The site on this Streptococcus TIR domain-containing protein posed a problem of mixed chemistry. A binder had to cover a nonpolar surface, including target M43, C49, F50, P67 and F68, while accommodating the charges of target R44, D48, K61 and R62 and several exposed backbone groups. Burying such polar groups costs energy unless new partners replace their water.

Target sequence: MRLYLSKHQDRHQSLIETLDAYGIAYELVDFEQLKKEDVLEWMRLSPDCFAFLTPTCLIYKRRDNLPFSRFLDIIWDNRARSLRLPLIVDKGHVYPDVTLEDLRTFLPRELKAEKRQALKALLSV

Starting minibinder, 65 residues: MREDERERLERLYRALRKILKIILDALIEAVSSGNPEADTIFWDLFIFYWYLLRELERELRRRRR

Structure prediction before any mutation:
């Protein structure tokens, strides 16, 4: 599992704490560590190739006379706004715009049970 | 055994996804090699299949997967 952060790292602390509390092994990738090759990997892994793009960026795909190389330049040059971050890559799947609630819904059933037990123990103190 | 219409559409969906990935790989190679004709041709082809995939995805959602 790799977790890609937006430039606003402070917004994502609860995601990091939840992953750590679950004991999930993951690699953290800061916004400054992001590479163009990472975005190309997300395209290859995404079902429609562009699920990780913001709606504002996605409209450029439909413009007449816009070749792919220029579309890629727009995505990369505007990566602070063009990418739905934070994003998880796990087991060949891309999960854009991850929220804390999304972590709960797509985790394996066994991990959800562990989360419920940890929360139950915390609340019973 | 006969496949119902939904199973045929799901198979087509998986085939279109594979086609899109092949074209995407060709696009990435064209950009890396600086081939502007391949960029344009493969991008036009990609956009055509991408819209087909989106139409098929909407149809599969109407049929509950």
């Amino acid at each position: 599992m790799r977790l890609y952060l937006s430039k606003h790292q402070d917004r994502h602390q609860s995601l990091i704490e939840t992953l750590d509390a679950y004991g999930i092994a993951y690699e953290l990738v800061d916004f400054e560590q992001l590479k163009k090759e990472d975005v190309l990997e997300w395209m290859r892994l995404s079902p429609d190739c562009f699920a990780f793009l913001t709606p504002t960026c996605l409209i450029y795909k439909r413009r007449d006379n816009l070749p792919f190389s220029r579309f890629l330049d727009i995505i990369w040059d505007n990566r602070a706004r063009s990418l739905r971050l934070p994003l998880i890559v796990d087991k060949g799947h891309v999960y854009p715009d991850v929220t804390l609630e999304d972590l709960r819904t797509f985790l394996p059933r066994e991990l959800k049970a562990e989360k419920r037990q940890a929360l139950k123990a915390l609340l019973s103190v | 055994m006969r496949e119902d219409e939904r199973e045929r559409l799901e198979r087509l969906y998986r085939a279109l996804r594979k086609i899109l990935k092949i074209i995407l790989d060709a696009l990435i190679e064209a950009v890396s090699s600086g081939n502007p004709e391949a960029d344009t041709i493969f991008w036009d082809l990609f956009i055509f299949y991408w819209y087909l995939l989106r139409e098929l995805e909407r149809e599969l959602r109407r049929r509950r997967r």

The binder met the site with two helices. All structures and effects on binding described here were computed, and none was tested by experiment.

## Variant 1: charged contacts

R17->T + D25->W + D39->W + R54->H changed both helices. Binder R17 had rested on target P47, D25 and R54 had formed salt bridges with target R44 and D48, and D39 had hydrogen-bonded to target F68 and S69. With these mutations applied, predicted binding was greatly reduced. No reliable pose emerged. Losing several polar anchors together was a plausible cause.

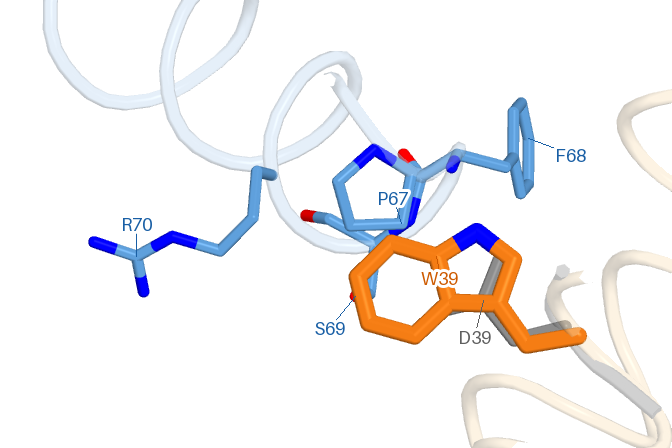
D39->W near target P67, F68, S69 and R70, with the variant laid onto the earlier pose (old side chain gray, new orange, target residues blue). Here and below, any dashes link polar atoms that lie close in one sampled model; the text counts only contacts that most of the models share.

## Variant 2: polar replacements

In K21->E + V31->N + I47->Q, the lysine had bonded to the backbone of target M43, R44 and S46, the valine had touched target F68 and S69, and the isoleucine target K61. This variant was predicted to bind much like the parent sequence, which was kept. Binder E21 had no steady partner and N31 retained target F68, while Q47 and R17 gained hydrogen bonds to target K61 and S46, perhaps offsetting the losses.

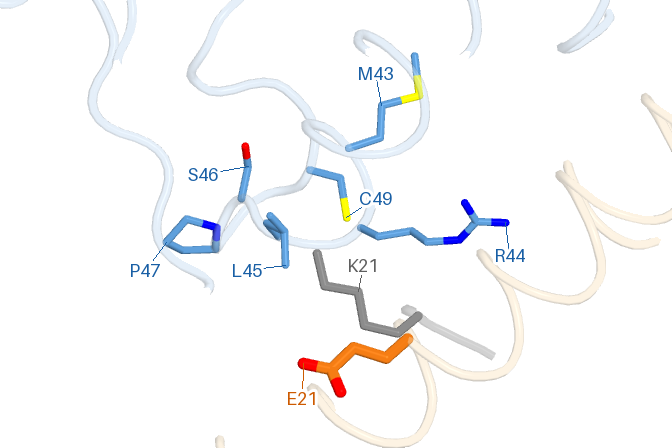
K21->E beside target M43, R44, S46 and C49.

## Variant 3: nonpolar contacts and D39

L24->E + D39->E + F46->Y + L53->A altered the leucine against target M43 and R44, the aspartate bonded to target F68 and S69, the phenylalanine on target C49 and F50, and a leucine without steady contact. With these in place, modeled binding was weaker than for the parent sequence. The pose was uncertain, but a charge beside target M43, or a longer side chain at binder position 39, may have fitted poorly.

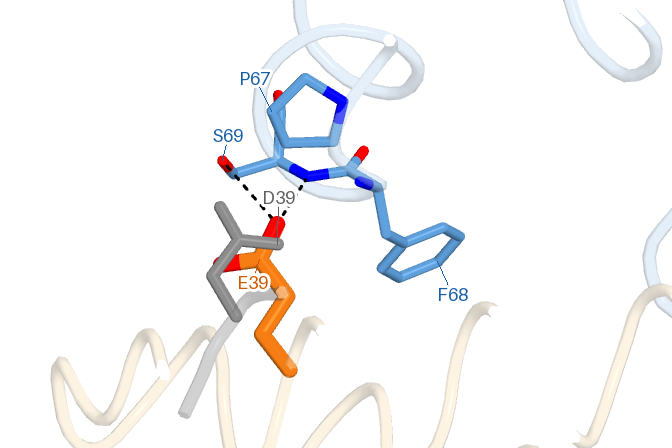
D39->E beside target P67, F68 and S69.

## Variant 4: positions 43 and 54

W43->Y + R54->M changed helix 2. The tryptophan had lain among target F50, K61, P67, F68 and F71, bonding to the target's L66 backbone, and the arginine had paired with target D48. With this pair, the binder was expected to bind far more tightly, and it became the parent sequence.

Binder Y43 kept most of the packing and bonded to the backbone of target K61 instead. Binder M54 leaned on target D48, and binder D44 gained a salt bridge to target R62. The smaller ring may have seated the helix better, although neither mutation was tested alone.

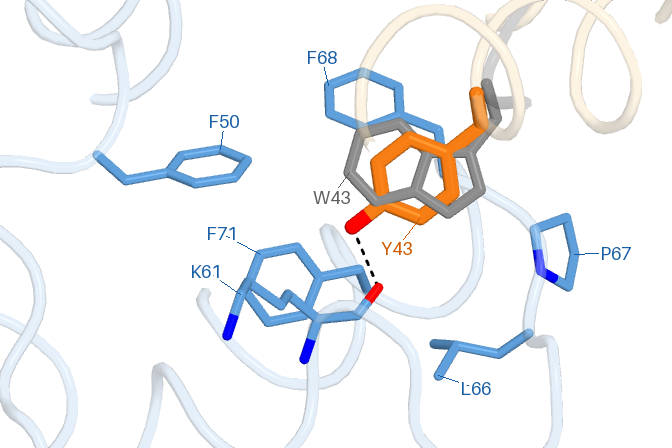
W43->Y among target F50, K61, L66, P67, F68 and F71.

## Variant 5: along helix 2

Before T40->D + I47->L + W50->R, the threonine had grazed target P67, the isoleucine had met target K61 and R62, and the tryptophan had covered target F50 and K61 while bonding to the target's D48 backbone. Compared with the parent sequence, this binder showed a predicted gain in affinity and was carried forward.

Binder D40 and R50 formed salt bridges with target R62 and D48, while L47 kept the isoleucine's partners. The matched charges probably helped, despite binder R50 lying near the positive target K61.

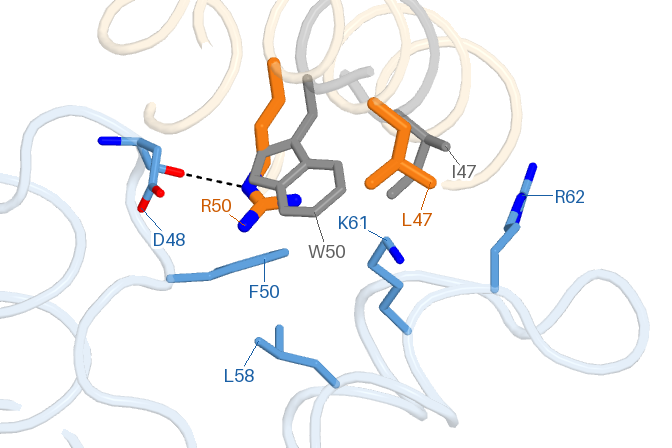
W50->R + I47->L beside target D48, F50, K61 and R62.

## Variant 6: side-chain sizes

L24->F + D39->S + F46->L + R50->K replaced, respectively, contacts with target M43, R44 and C49, bonds to target F68 and S69, packing against target C49 and F50, and the bridge to target D48. Predicted affinity sank far below that of the parent sequence. The binder adopted a different pose, with K50 reaching the backbone of target M43, R44 and S46, and S39 and L46 hardly engaged. Added bulk and a shortened anchor may together have displaced it.

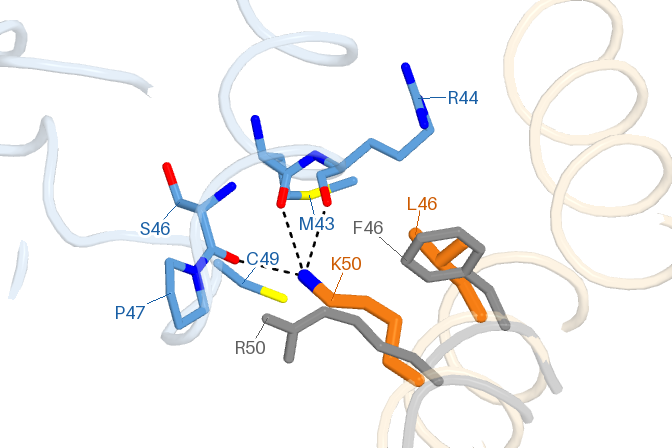
R50->K + F46->L near target M43, R44, S46 and C49, with the old binder laid onto the new pose.

## Variant 7: the middle of helix 1

K21->A + L24->I changed two residues touching target R44 and C49. The lysine had also bonded to the target's S46 backbone, and the leucine had met target M43. With both applied, computed binding was sharply reduced. Binder A21 made no steady contact, I24 lacked the contact with target R44, and Y43 lost its backbone bond, suggesting a disturbance that spread to helix 2.

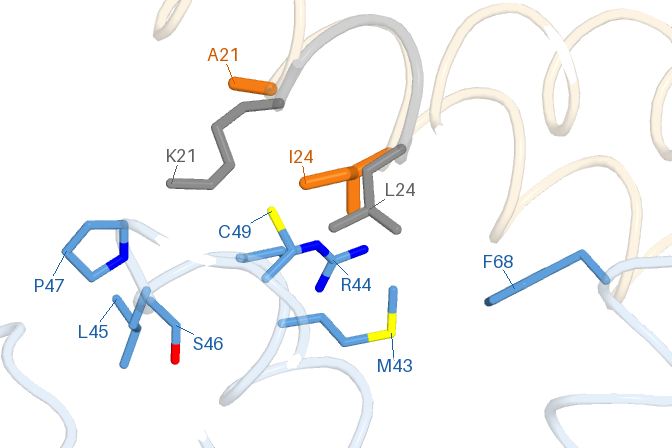
L24->I + K21->A near target M43, R44, S46 and C49.

## Variant 8: across both helices

In Y13->D + K21->Q + Y43->Q + L53->I, binder Y13 had brushed target P47, K21 had engaged target R44, S46 and C49, Y43 had met target K61, R62, P67 and F68, and L53 target D48. This variant was predicted to bind much more loosely. It found no dependable pose, so removal of the central aromatic ring remained only a suspected cause.

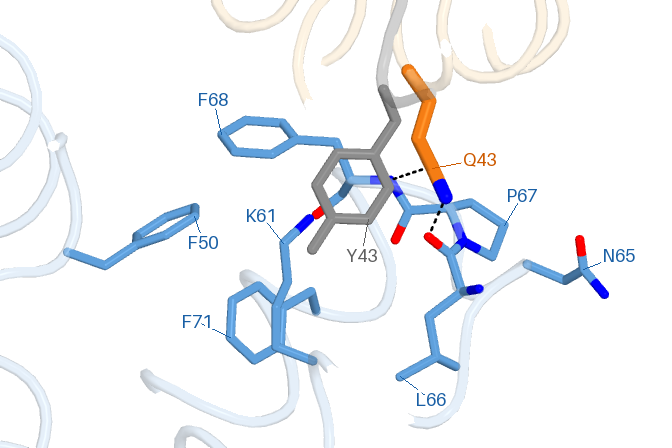
Y43->Q among target F50, K61, P67 and F68.

## Variant 9: neighbors on helix 1

L20->T + K21->A + I23->L replaced a leucine on target D48 and C49, the lysine bonded to target S46, and an isoleucine lacking steady contact. With these in place, modeled binding was weaker than for the parent sequence. Binder T20 only skimmed target C49, while A21 and L23 had no lasting partners. Since variant 7 shared K21->A, the lysine may have mattered in this parent, although variant 2 had tolerated its replacement.

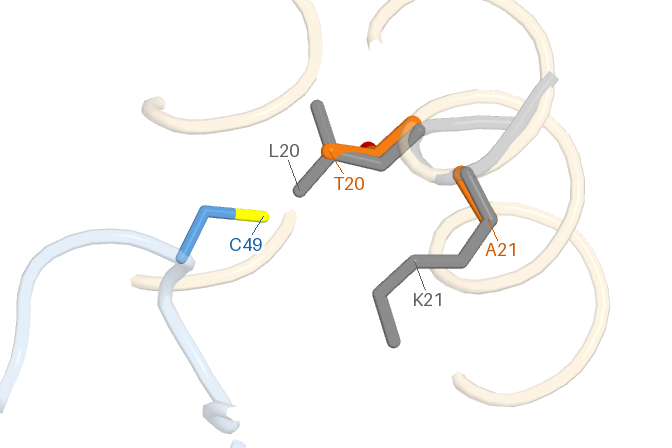
K21->A + L20->T near target C49, with the old binder laid onto the new pose.

## Variant 10: around target C49

M1->G + L20->T + L24->I + F46->L changed the binder's unengaged first residue and the residues around target C49. Binder L20 had also touched target D48, L24 target M43 and R44, and F46 target F50. The binder was expected to bind more tightly, and it became the parent sequence.

Binder I24 held target M43 and R44, L46 held target C49, and R17 gained a bond to the target's L45 backbone. Binder G1 and T20 had no steady contacts, and K21 largely let go. These contacts did not readily explain the gain. All but M1->G had appeared in losing variants, a reminder that a combination says little about each member.

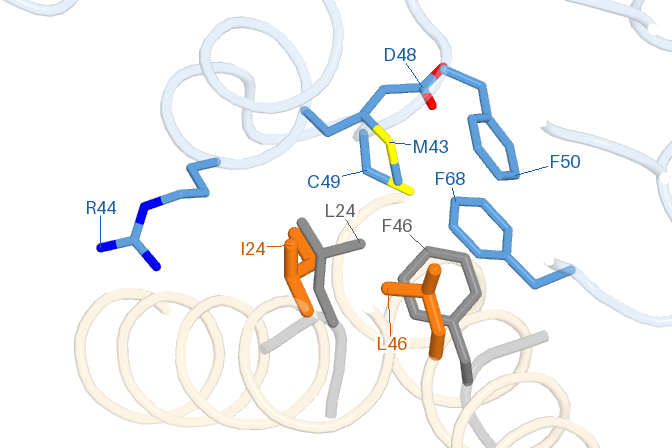
L24->I + F46->L beside target M43, R44, C49 and F50.

## Variant 11: helix 1 and position 43

In K21->R + I24->N + D25->A + Y43->W, the first three residues had faced target R44, through a glancing touch, packing and a salt bridge, while the tyrosine had bonded to target K61. Against the parent sequence, the variant showed a large predicted loss of affinity. The pose shifted and the bridge vanished. Binder N24 and W43 bonded to the backbone of target M43 and L66, apparently without making up the loss.

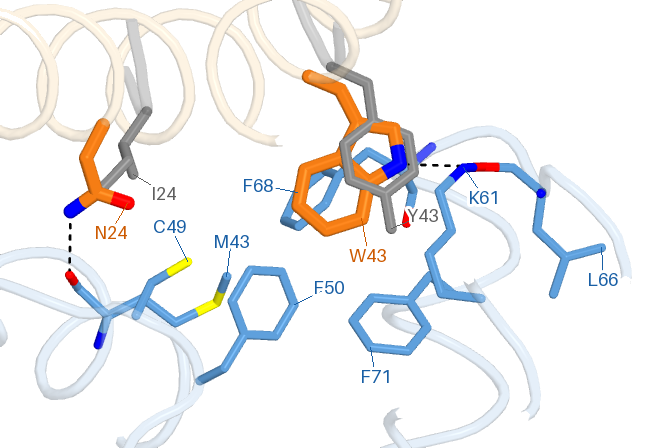
Y43->W + I24->N near target M43, F50, K61, L66 and F68.

## Variant 12: serine, asparagine and proline

K21->S + D40->N + L53->P replaced the aspartate paired with target R62 and two residues that had grazed target R44 and P47. Computed affinity fell far below that of the parent sequence. Binder N40 still hydrogen-bonded to target R62 but could not form a salt bridge. That loss may have contributed, as may proline's tendency to disrupt helices.

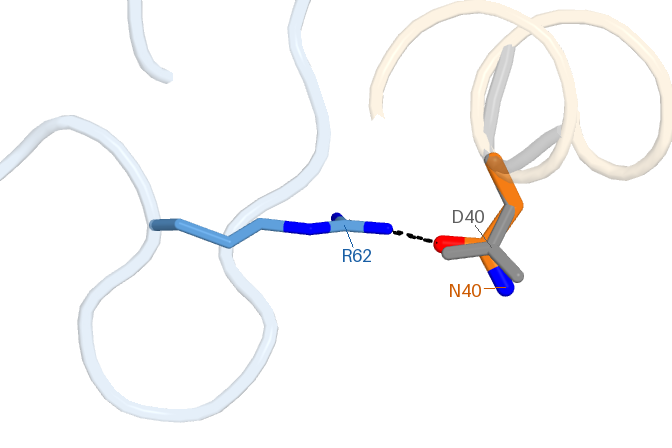
D40->N beside target R62.

## Variant 13: D25 and the periphery

Before Y13->V + D25->N + E57->K, binder D25 had paired with target R44, and the other two had lightly touched target P47. With these applied, predicted binding was greatly reduced. Binder N25 offered target R44 only a hydrogen bond, V13 lost contact, and K57 stayed marginal. Again an amide seemed a poor substitute for a carboxylate, though the change was not isolated.

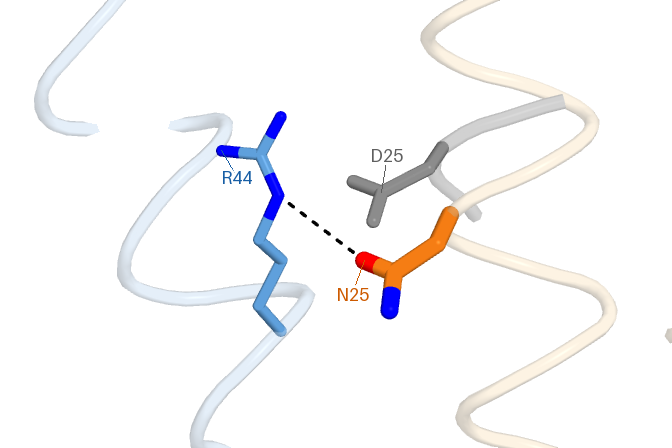
D25->N beside target R44.

## Variant 14: marginal positions

K21->A + L53->Y changed residues that had scarcely reached target R44 and P47. The binder was expected to bind about as tightly as the parent sequence, which was retained. Binder A21 settled against target R44, and Y53 against target P47 and D48, without evident benefit. The lysine was presumably dispensable now that its backbone bond had gone.

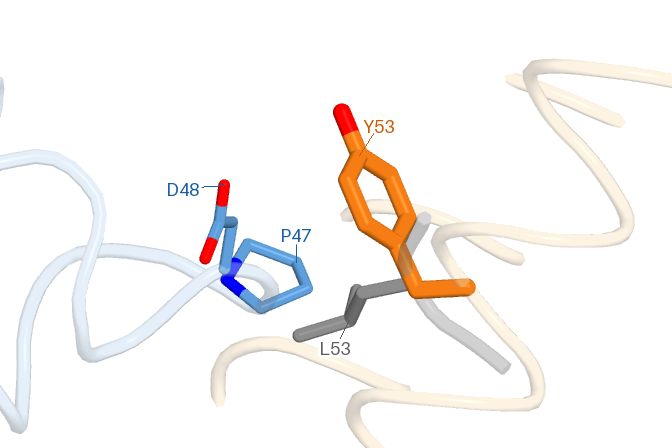
L53->Y near target P47 and D48, with the old binder laid onto the new pose.

## Variant 15: charge and shape on helix 2

In D40->R + L46->M + L47->V, the aspartate had paired with target R62, binder L46 had touched target C49, and L47 target K61 and R62. With these in place, modeled binding was far weaker than for the parent sequence. No trustworthy pose resulted. Repulsion between binder R40 and target R62 was a likely contributor.

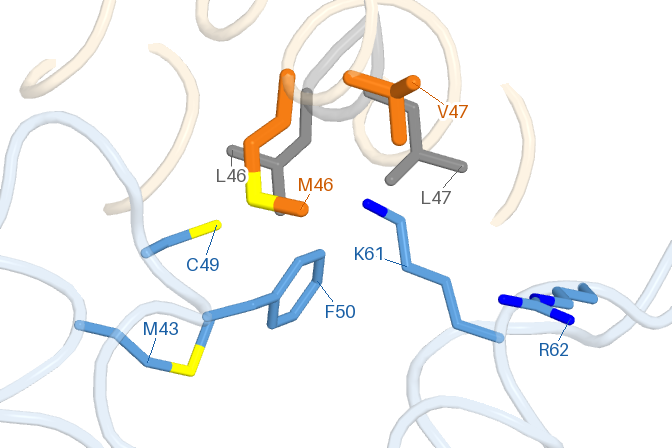
L46->M + L47->V near target C49, F50, K61 and R62.

## Variant 16: exchanging aspartate and tyrosine

I28->M + D40->Y + Y43->D altered the contact with target L40, the bridge to target R62, and the ring among target F50, K61, R62, P67 and F68. Compared with the parent sequence, the variant showed a large loss of predicted affinity. Binder M28 kept target L40, Y40 met target P67, and D43 paired with target K61. The new pair probably could not replace the ring and the lost bridges from binder D40 and D44 to target R62.

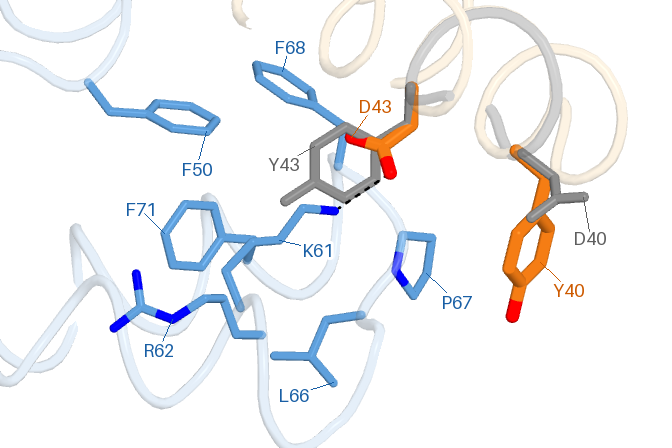
Y43->D + D40->Y among target F50, K61, R62, P67 and F68.

## The resulting design

Variant 10 was the best overall, predicted to bind far better than the start, with a confidently modeled interface. It combined the mutations of variants 4, 5 and 10.

Final sequence: GREDERERLERLYRALRKITKIIIDALIEAVSSGNPEADDIFYDLLLFYRYLLMELERELRRRRR

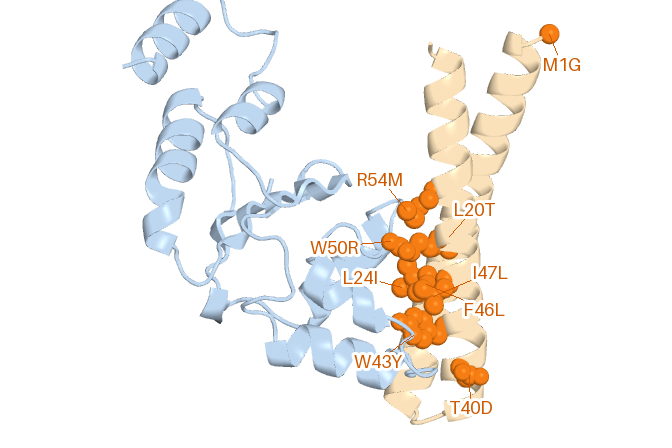
The final complex, with the target pale blue, the binder pale orange and side chains differing from the start as orange spheres.

The predictions favored a nonpolar center edged with matched charges. At binder position 43 they favored a tyrosine, which packed broadly and bonded to the target's K61 backbone. Aliphatic binder residues I24, L27, I28, V31, L46 and L47 supplied the surrounding packing. Carboxylates suited binder position 25, facing target R44, and positions 40 and 44, facing target R62, while binder R50 answered target D48. Binder D39 bonded to the backbone of target F68 and S69, and binder R17 to that of target L45.

Binder positions 21 and 53 appeared more tolerant in the final background. The predictions disfavored variants that replaced binder D25, D39 or D40, removed the ring at 43, made 24 polar or put proline in helix 2. Every variant carried several mutations, so each of these preferences remained an inference from combinations.